Biochemist: What surface of the target does the binder cover?

Structural biologist: A patch of short strands and adjoining loops, mixing hydrophobic and charged side chains, on a CHC2 zinc finger domain-containing protein from Mucilaginibacter. All structures and outcomes here are computed predictions, untested by experiment.

Biochemist: The target sequence is: MTILAGVITANFYMSVTSSNLVNLAAKYMILKESRRSLRGQCPFHEDAGESLMISPDKNIFKCFGCGKEGGPAEFKFAIEQLNKA

The starting binder, a nanobody, is: EVQLVESGGGLVRAGGSLRLSCAASLRGVSIDDAIMGWFRQDPGKEREFVAAIWWDDGSTSYPDSVKGRFTISKDNARNAVYLQMNNLKPEDTAVYYCAVDAWLLRLGRFARYWGQGTQVTVSS

This is the structural model for those sequences.
């Protein structure tokens, strides 16, 4: 019964900040809490682990594996490119 | 100021093992959000992700190609990460690079830093 808790947690974080990135990313990936960051499997490359980090304080993401990074606009653009494949 | 120095590369027979080390100088960055790891590169190809470890809690990540054979670890006291490579195959032959993504305190952004690489050659 822990998968729903992850989704509920992501919605809680979106209600606390003016940031759109966590809410946007939660639509496409499962986010795990850490100290100041959220982490998850990167949707933009074949990621077998948790290579993508989101900083809610900075409203940015960065993937260690594939190097994609940015704010909500860059995330949305990268998602849209996946849909065109 | 971030400096990464790799060591431990060499020639090994297939089925053998090697342990790579990466010593890090992580000044001017927040280590709370740092992720360090290893990439490898064949000539003429892009660097391939091999392993990562989060500095704060030691969480790891691997692609399927090395999962179960390679293990990344860290030593916070020495500011070092290690890659234990077991059951090596000729396909693992590459230059291995240590990398870090860290938050630059002065500039207020993430940046990627690379080491100079260490050659691993696996013979049949």
């Amino acid at each position: 019964m822990t998968i729903l808790a992850g989704v509920i947690t992501a919605n809680f974080y979106m209600s606390v900040t003016s940031s759109n990135l966590v809410n946007l990313a939660a639509k496409y990936m499962i986010l795990k809490e850490s100290r100041r960051s959220l982490r998850g499997q990167c949707p933009f490359h074949e990621d077998a682990g948790e290579s993508l980090m989101i900083s809610p304080d900075k409203n940015i993401f960065k993937c260690f594996g594939c190097g994609k990074e940015g704010g909500p606009a860059e995330f949305k653009f990268a998602i849209e490119q996946l849909n065109k494949a | 100021e971030v400096q990464l120095v790799e060591s431990g590369g060499g020639l090994v027979r297939a089925g053998g093992s090697l342990r790579l080390s990466c010593a890090a100088s992580l000044r001017g960055v927040s280590i709370d959000d740092a992720i360090m790891g290893w990439f490898r590169q064949d000539p003429g190809k892009e660097r391939e992700f091999v392993a990562a470890i989060w500095w704060d809690d030691g969480s790891t990540s691997y692609p399927d190609s090395v999962k179960g054979r390679f293990t990344i670890s860290k030593d916070n006291a020495r500011n070092a990460v290690y890659l234990q490579m077991n059951n090596l195959k000729p396909e693992d032959t590459a230059v291995y690079y240590c990398a870090v993504d860290a938050w630059l305190l002065r500039l207020g952004r993430f940046a990627r830093y690379w080491g100079q690489g260490t050659q691993v050659t696996v013979s049949s």

Numbering is sequential along each chain, and changes always refer to the binder. Is D57E with D101E favourable or unfavourable for binding?

Structural biologist: D57 in CDR2 forms a salt bridge with target R39, and D101 in CDR3 rests against target K62 and F64. The pair is predicted to be unfavourable, so the starting design remains the current lead. No reliable placement emerges. Both charges survive, so extra length may be the trouble, at either position.

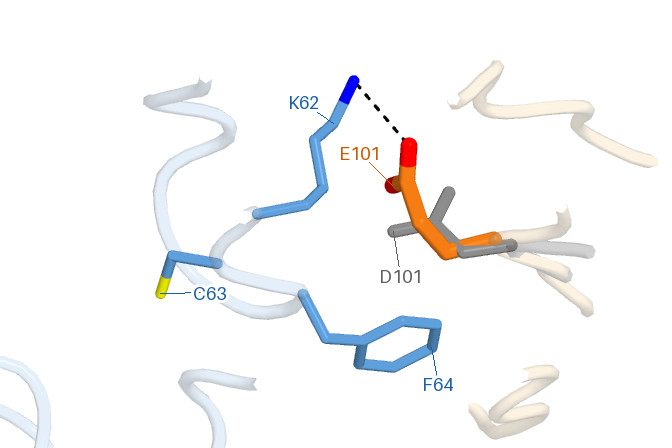
D101E beside target K62, C63 and F64, with the old side chain gray, the new one orange and target residues blue. Here and below, any dashes link polar atoms that lie close in one sampled model; the text goes by what most predictions agree on, which may be fewer bonds.

Biochemist: What's the likely effect of S30D with I35R?

Structural biologist: Both are in CDR1, where S30 has no stable contact and I35 lies against target F64. Likely a gain in predicted binding, and this becomes the current lead. D30 pairs with target R35, while binder R35 hydrogen-bonds to target S51. The pose shifts: binder D33 engages target R36 and S37, and binder F39, F49 and A52 leave target F64. The new polar contacts may outweigh the lost packing, but neither change can take sole credit.

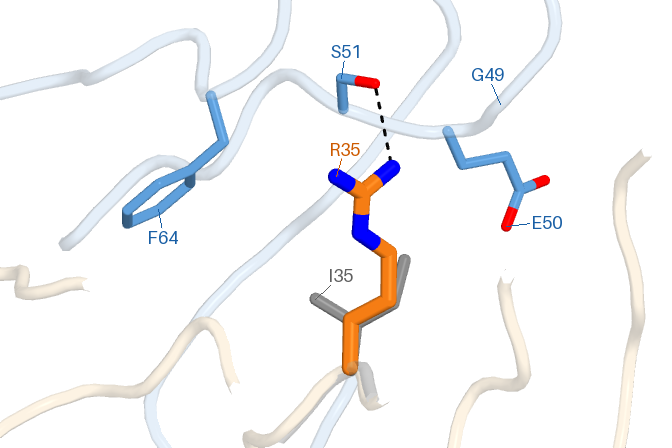
I35R near target G49, E50, S51 and F64, with the old binder laid onto the new pose.

Biochemist: Is the effect of W103L on affinity positive, negative, or null?

Structural biologist: W103 in CDR3 lies against target S55, K58 and I60. The computed effect is positive, so L103 joins the current lead. Leucine only grazes target S55, and binder D33 adds packing against target S37. Perhaps shedding the bulky ring lets the binder settle better.

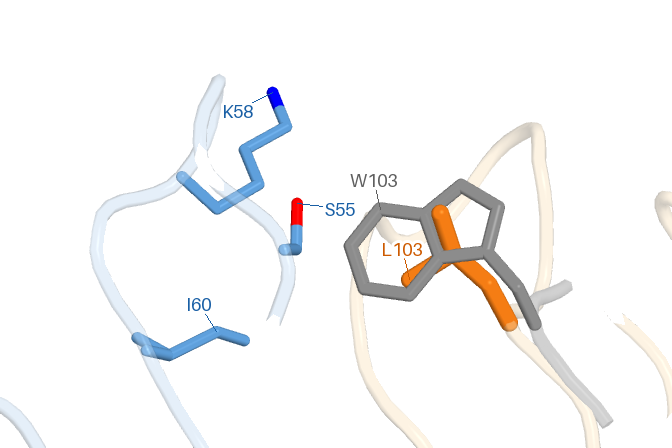
W103L beside target S55, K58 and I60.

Biochemist: Does D101Q tend to improve or spoil binding?

Structural biologist: D101 now rests against target F64. The change is predicted to spoil binding badly. Glutamine adds contacts with target M53 and K62, but binder R35 and D33 lose hydrogen bonds to the backbone of target G49 and S37, respectively. The aspartate's charge may help position binder R35.

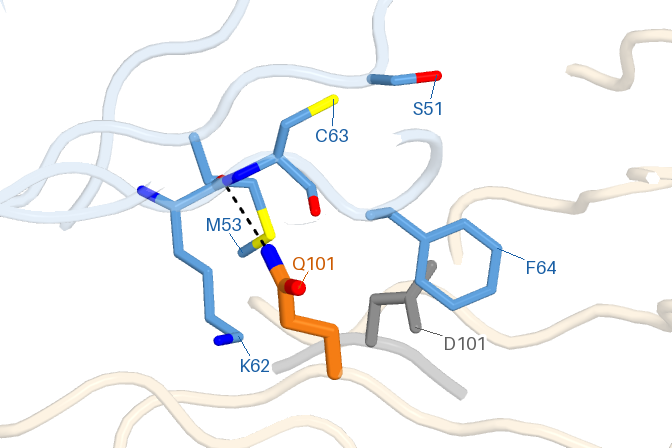
D101Q among target S51, M53, K62 and F64.

Biochemist: Suppose someone swaps in D101N. Is that an upgrade?

Structural biologist: This keeps the size of the aspartate beside target F64 but removes its charge. No, a large predicted downgrade. Asparagine touches target M53, K62 and F64, while binder R35 trades its hydrogen bonds with target G49 and S51 for one with E50. Shape alone seems insufficient.

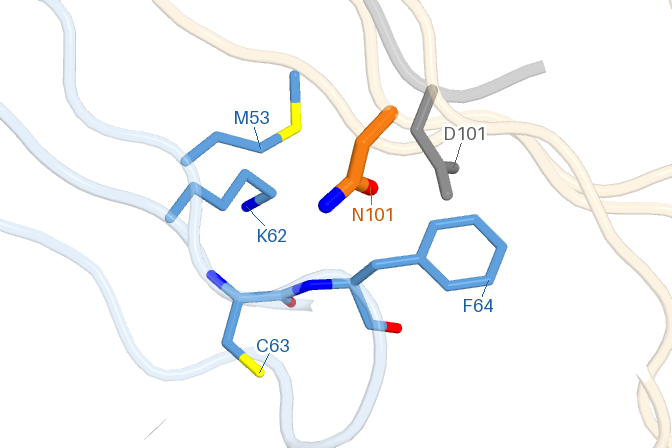
D101N beside target M53, K62 and F64.

Biochemist: Is F110Y expected to increase affinity?

Structural biologist: F110 in CDR3 nestles among target M53, I54, S55, I60, F61, K62 and F64. No, a decrease is expected. Tyrosine keeps most of that packing and hydrogen-bonds to target S37 and the I54 and S55 backbone, but binder D33 loses a bond to S37. The new bonds may not repay burying a hydroxyl.

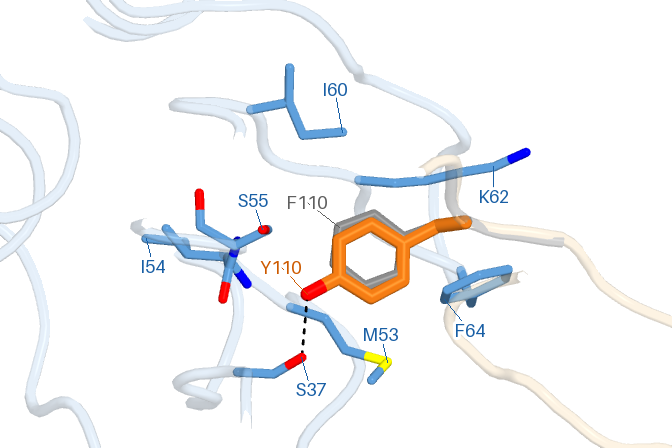
F110Y among target S37, M53, I54, S55 and I60.

Biochemist: Is S61G with D101A favourable or unfavourable?

Structural biologist: S61 in CDR2 touches target G49, and D101 touches target F64. Unfavourable, by prediction. Glycine only brushes target A48 and G49, alanine meets target M53 and F64, and binder R35 lets go of target S51. That fits a supporting role for aspartate, though either change could contribute.

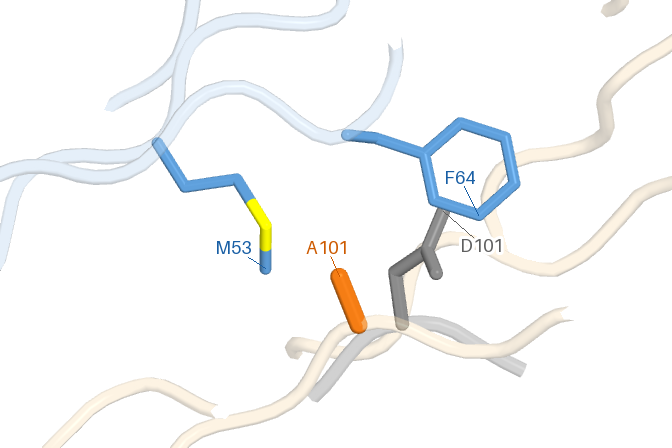
D101A beside target M53 and F64.

Biochemist: What's the likely effect of D101G?

Structural biologist: It removes the side chain touching target F64. Likely a large loss in modelled binding. The variant cannot be placed with confidence, so contacts offer no explanation, though lost charge and a looser CDR3 are plausible causes.

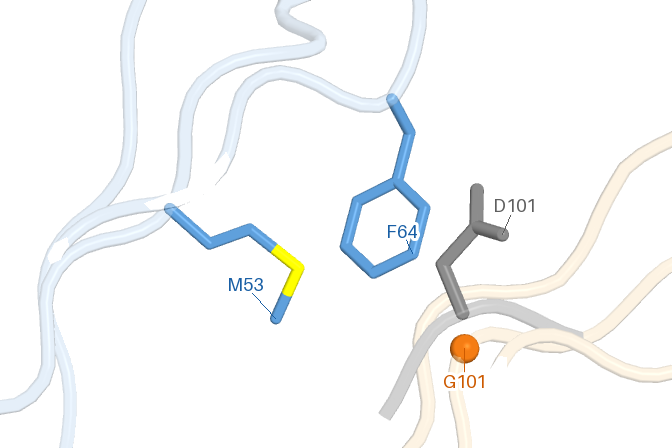
D101G near target M53 and F64, with the variant laid onto the earlier pose.

Biochemist: Is the effect of F110A positive, negative, or null?

Structural biologist: The F110 ring spans the target strands carrying M53 and I60. The predicted effect is strongly negative. Alanine retains only target K62 and F64. Binder L103 picks up target M53, but probably cannot make up for the missing ring.

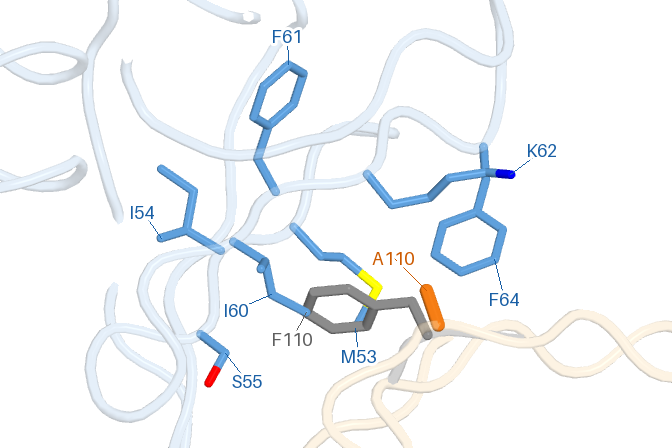
F110A among target M53, I60, K62 and F64.

Biochemist: Can you tell me whether D101V tends to improve or spoil binding?

Structural biologist: It replaces the acid next to target F64 with a branched hydrophobic group, and tends to spoil predicted binding. Valine contacts target M53 and F64, yet binder R35 loses its bonds to target G49 and S51. Hydrophobic contact apparently cannot replace that polar arrangement.

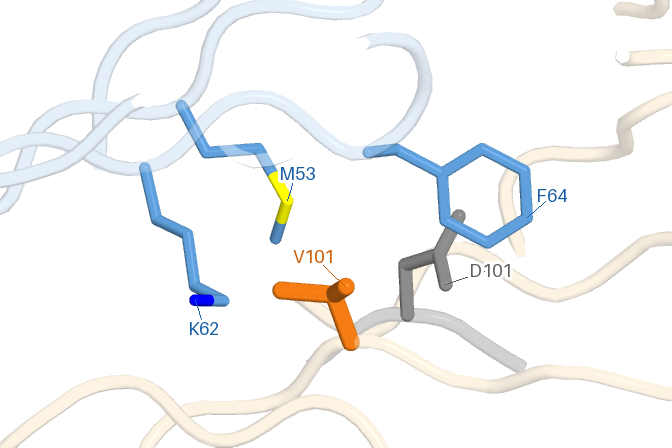
D101V beside target M53, K62 and F64.

Biochemist: Would swapping in F110D be an upgrade?

Structural biologist: F110 covers the target patch around M53, I60 and F64. No, a steep computed downgrade. Aspartate makes no lasting contact, although binder L103 reaches target M53 and I54. A short, charged group presumably prefers water to this largely nonpolar surface.

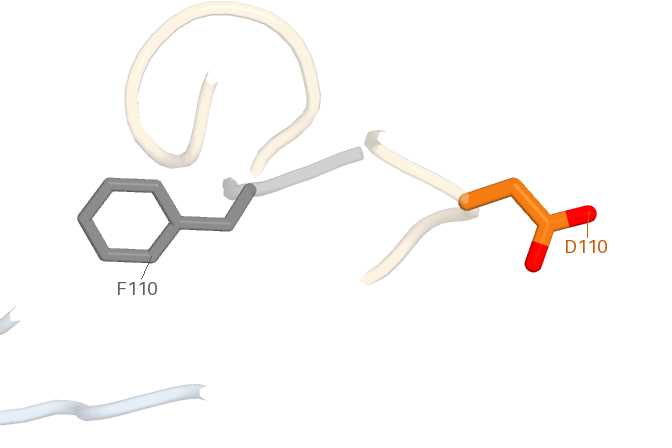
F110D, with the old binder laid onto the new pose and no target residue close enough to draw.

Biochemist: Is D56S with A111S expected to increase affinity?

Structural biologist: D56 in CDR2 hydrogen-bonds to target S34 and forms a salt bridge with target R39, while A111 in CDR3 skims target F64. No, essentially the same affinity is expected, and the current lead stays. S56 still touches S34 and hydrogen-bonds to R39, which may compensate for the lost bridge. S111 remains marginal.

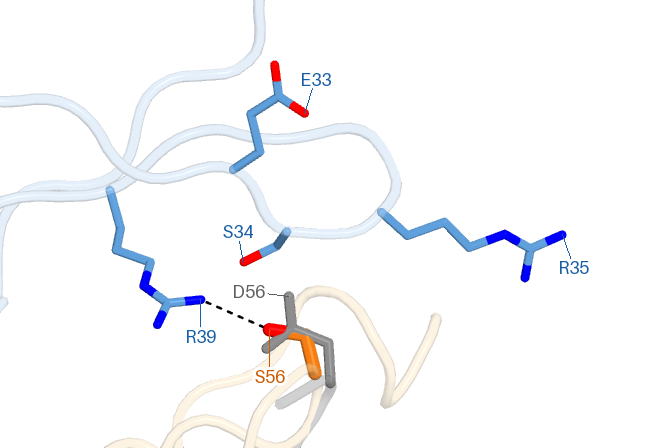
D56S beside target S34 and R39.

Biochemist: Is L105S favourable or unfavourable?

Structural biologist: L105 in CDR3 only just reaches target R36. The prediction looks neutral, so leucine stays. Serine makes the same glancing contact, suggesting that this position contributes little.

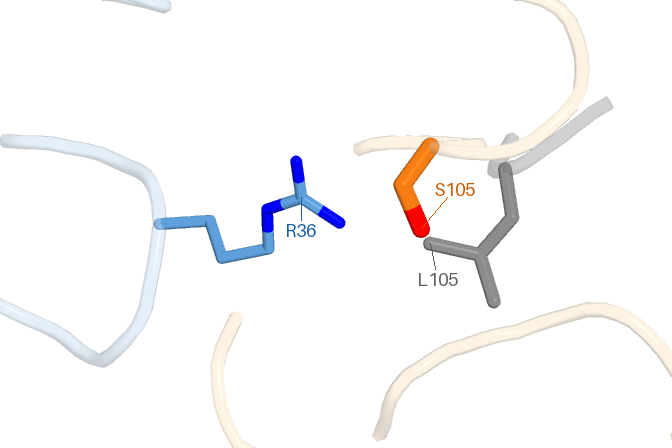
L105S beside target R36.

Biochemist: What's the likely effect of W54K with D101I?

Structural biologist: W54 in CDR2 lies against target R39 and M53 and hydrogen-bonds to target E50, while D101 touches target F64. Likely a large loss in predicted binding. No dependable pose emerges. Lysine might repel R39, but replacing D101 is already costly, so the blame cannot be divided.

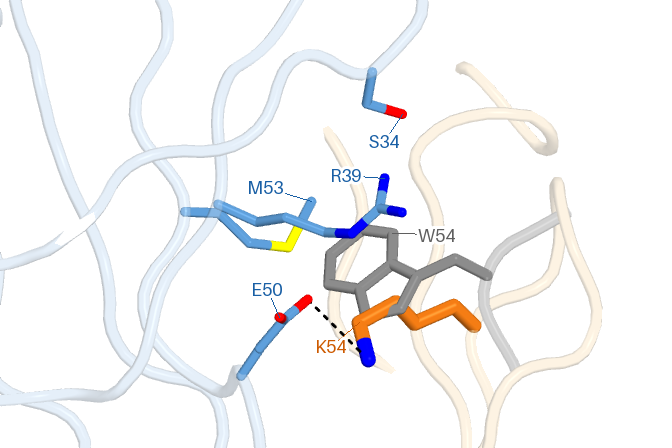
W54K near target S34, R39, E50 and M53.

Biochemist: Is the effect of D30S with R35W positive, negative, or null?

Structural biologist: In the current lead, D30 pairs with target R36, and binder R35 bonds to target S51 and the G49 backbone. Strongly negative, as computed. S30 loses the salt bridge. Tryptophan packs widely, including against target R39, M53 and F64, but binder W54 loses its bond to target E50, and binder D56 its bridge to R39. The ring may crowd its neighbours, though its effect is not isolated.

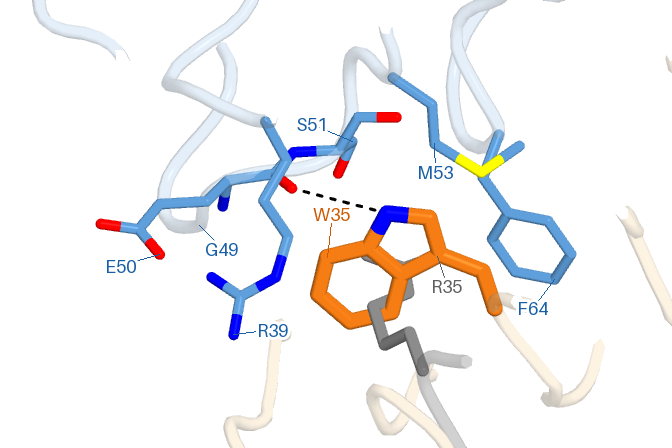
R35W among target R39, E50, S51, M53 and F64.

Biochemist: Does D56G tend to improve or spoil binding?

Structural biologist: D56 holds target S34 and R39. The change is predicted to spoil binding. Glycine keeps neither contact. Since the variant with serine here holds level, a hydrogen-bonding side chain may matter more than the charge.

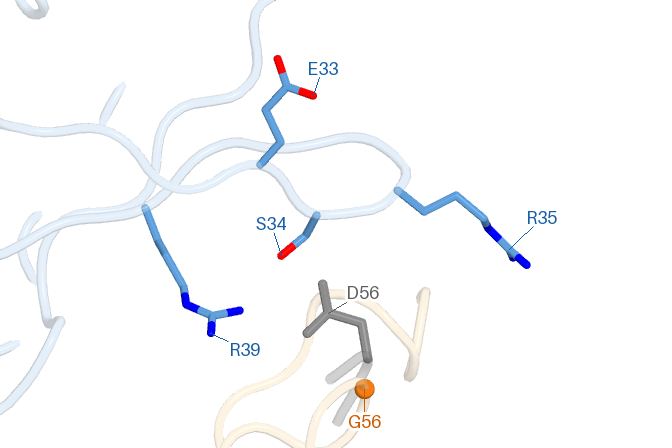
D56G beside target S34 and R39.

Biochemist: Which design comes out best overall?

Structural biologist: The one carrying S30D, I35R and W103L. It is predicted to bind far better than the start, with moderate confidence in its interface.

Its sequence is: EVQLVESGGGLVRAGGSLRLSCAASLRGVDIDDARMGWFRQDPGKEREFVAAIWWDDGSTSYPDSVKGRFTISKDNARNAVYLQMNNLKPEDTAVYYCAVDALLLRLGRFARYWGQGTQVTVSS

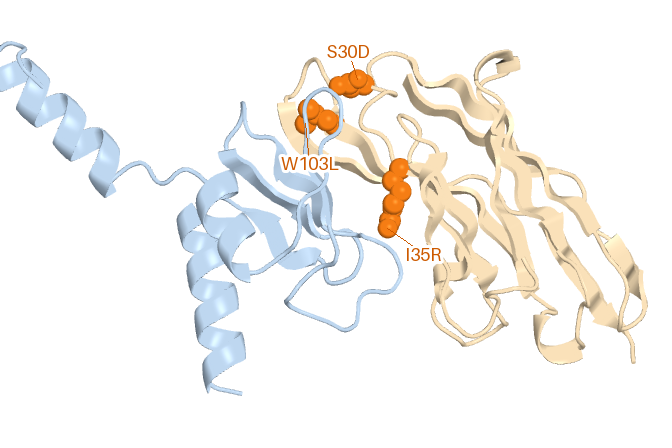
The final complex, with the target pale blue, the binder pale orange and side chains that differ from the start as orange spheres.

Biochemist: What does this target want from a binder?

Structural biologist: The predictions favour a hydrophobic anchor surrounded by polar contacts. Binder F110 covers the target strands around M53 and I60, where phenylalanine beats tyrosine and far outdoes alanine or aspartate. Binder W54 sits against target R39 and M53, and binder R112 against target F64, though neither is changed on its own.

They also favour acids facing the target's basic stretch: binder D30, D32 and D33 at target R35 and R36, and binder D56 and D57 at target R39. Serine appears tolerable at binder position 56, but glycine does not. Binder R35 reaches target G49 and S51, possibly steadied by binder D101, and every variant replacing that aspartate fares worse. At binder position 103, leucine is preferred to tryptophan.

The predictions argue against shrinking the anchor, making it polar, or neutralising D101. They also caution against judging a change by the contacts it adds, since several variants gain contacts locally while losing hydrogen bonds elsewhere.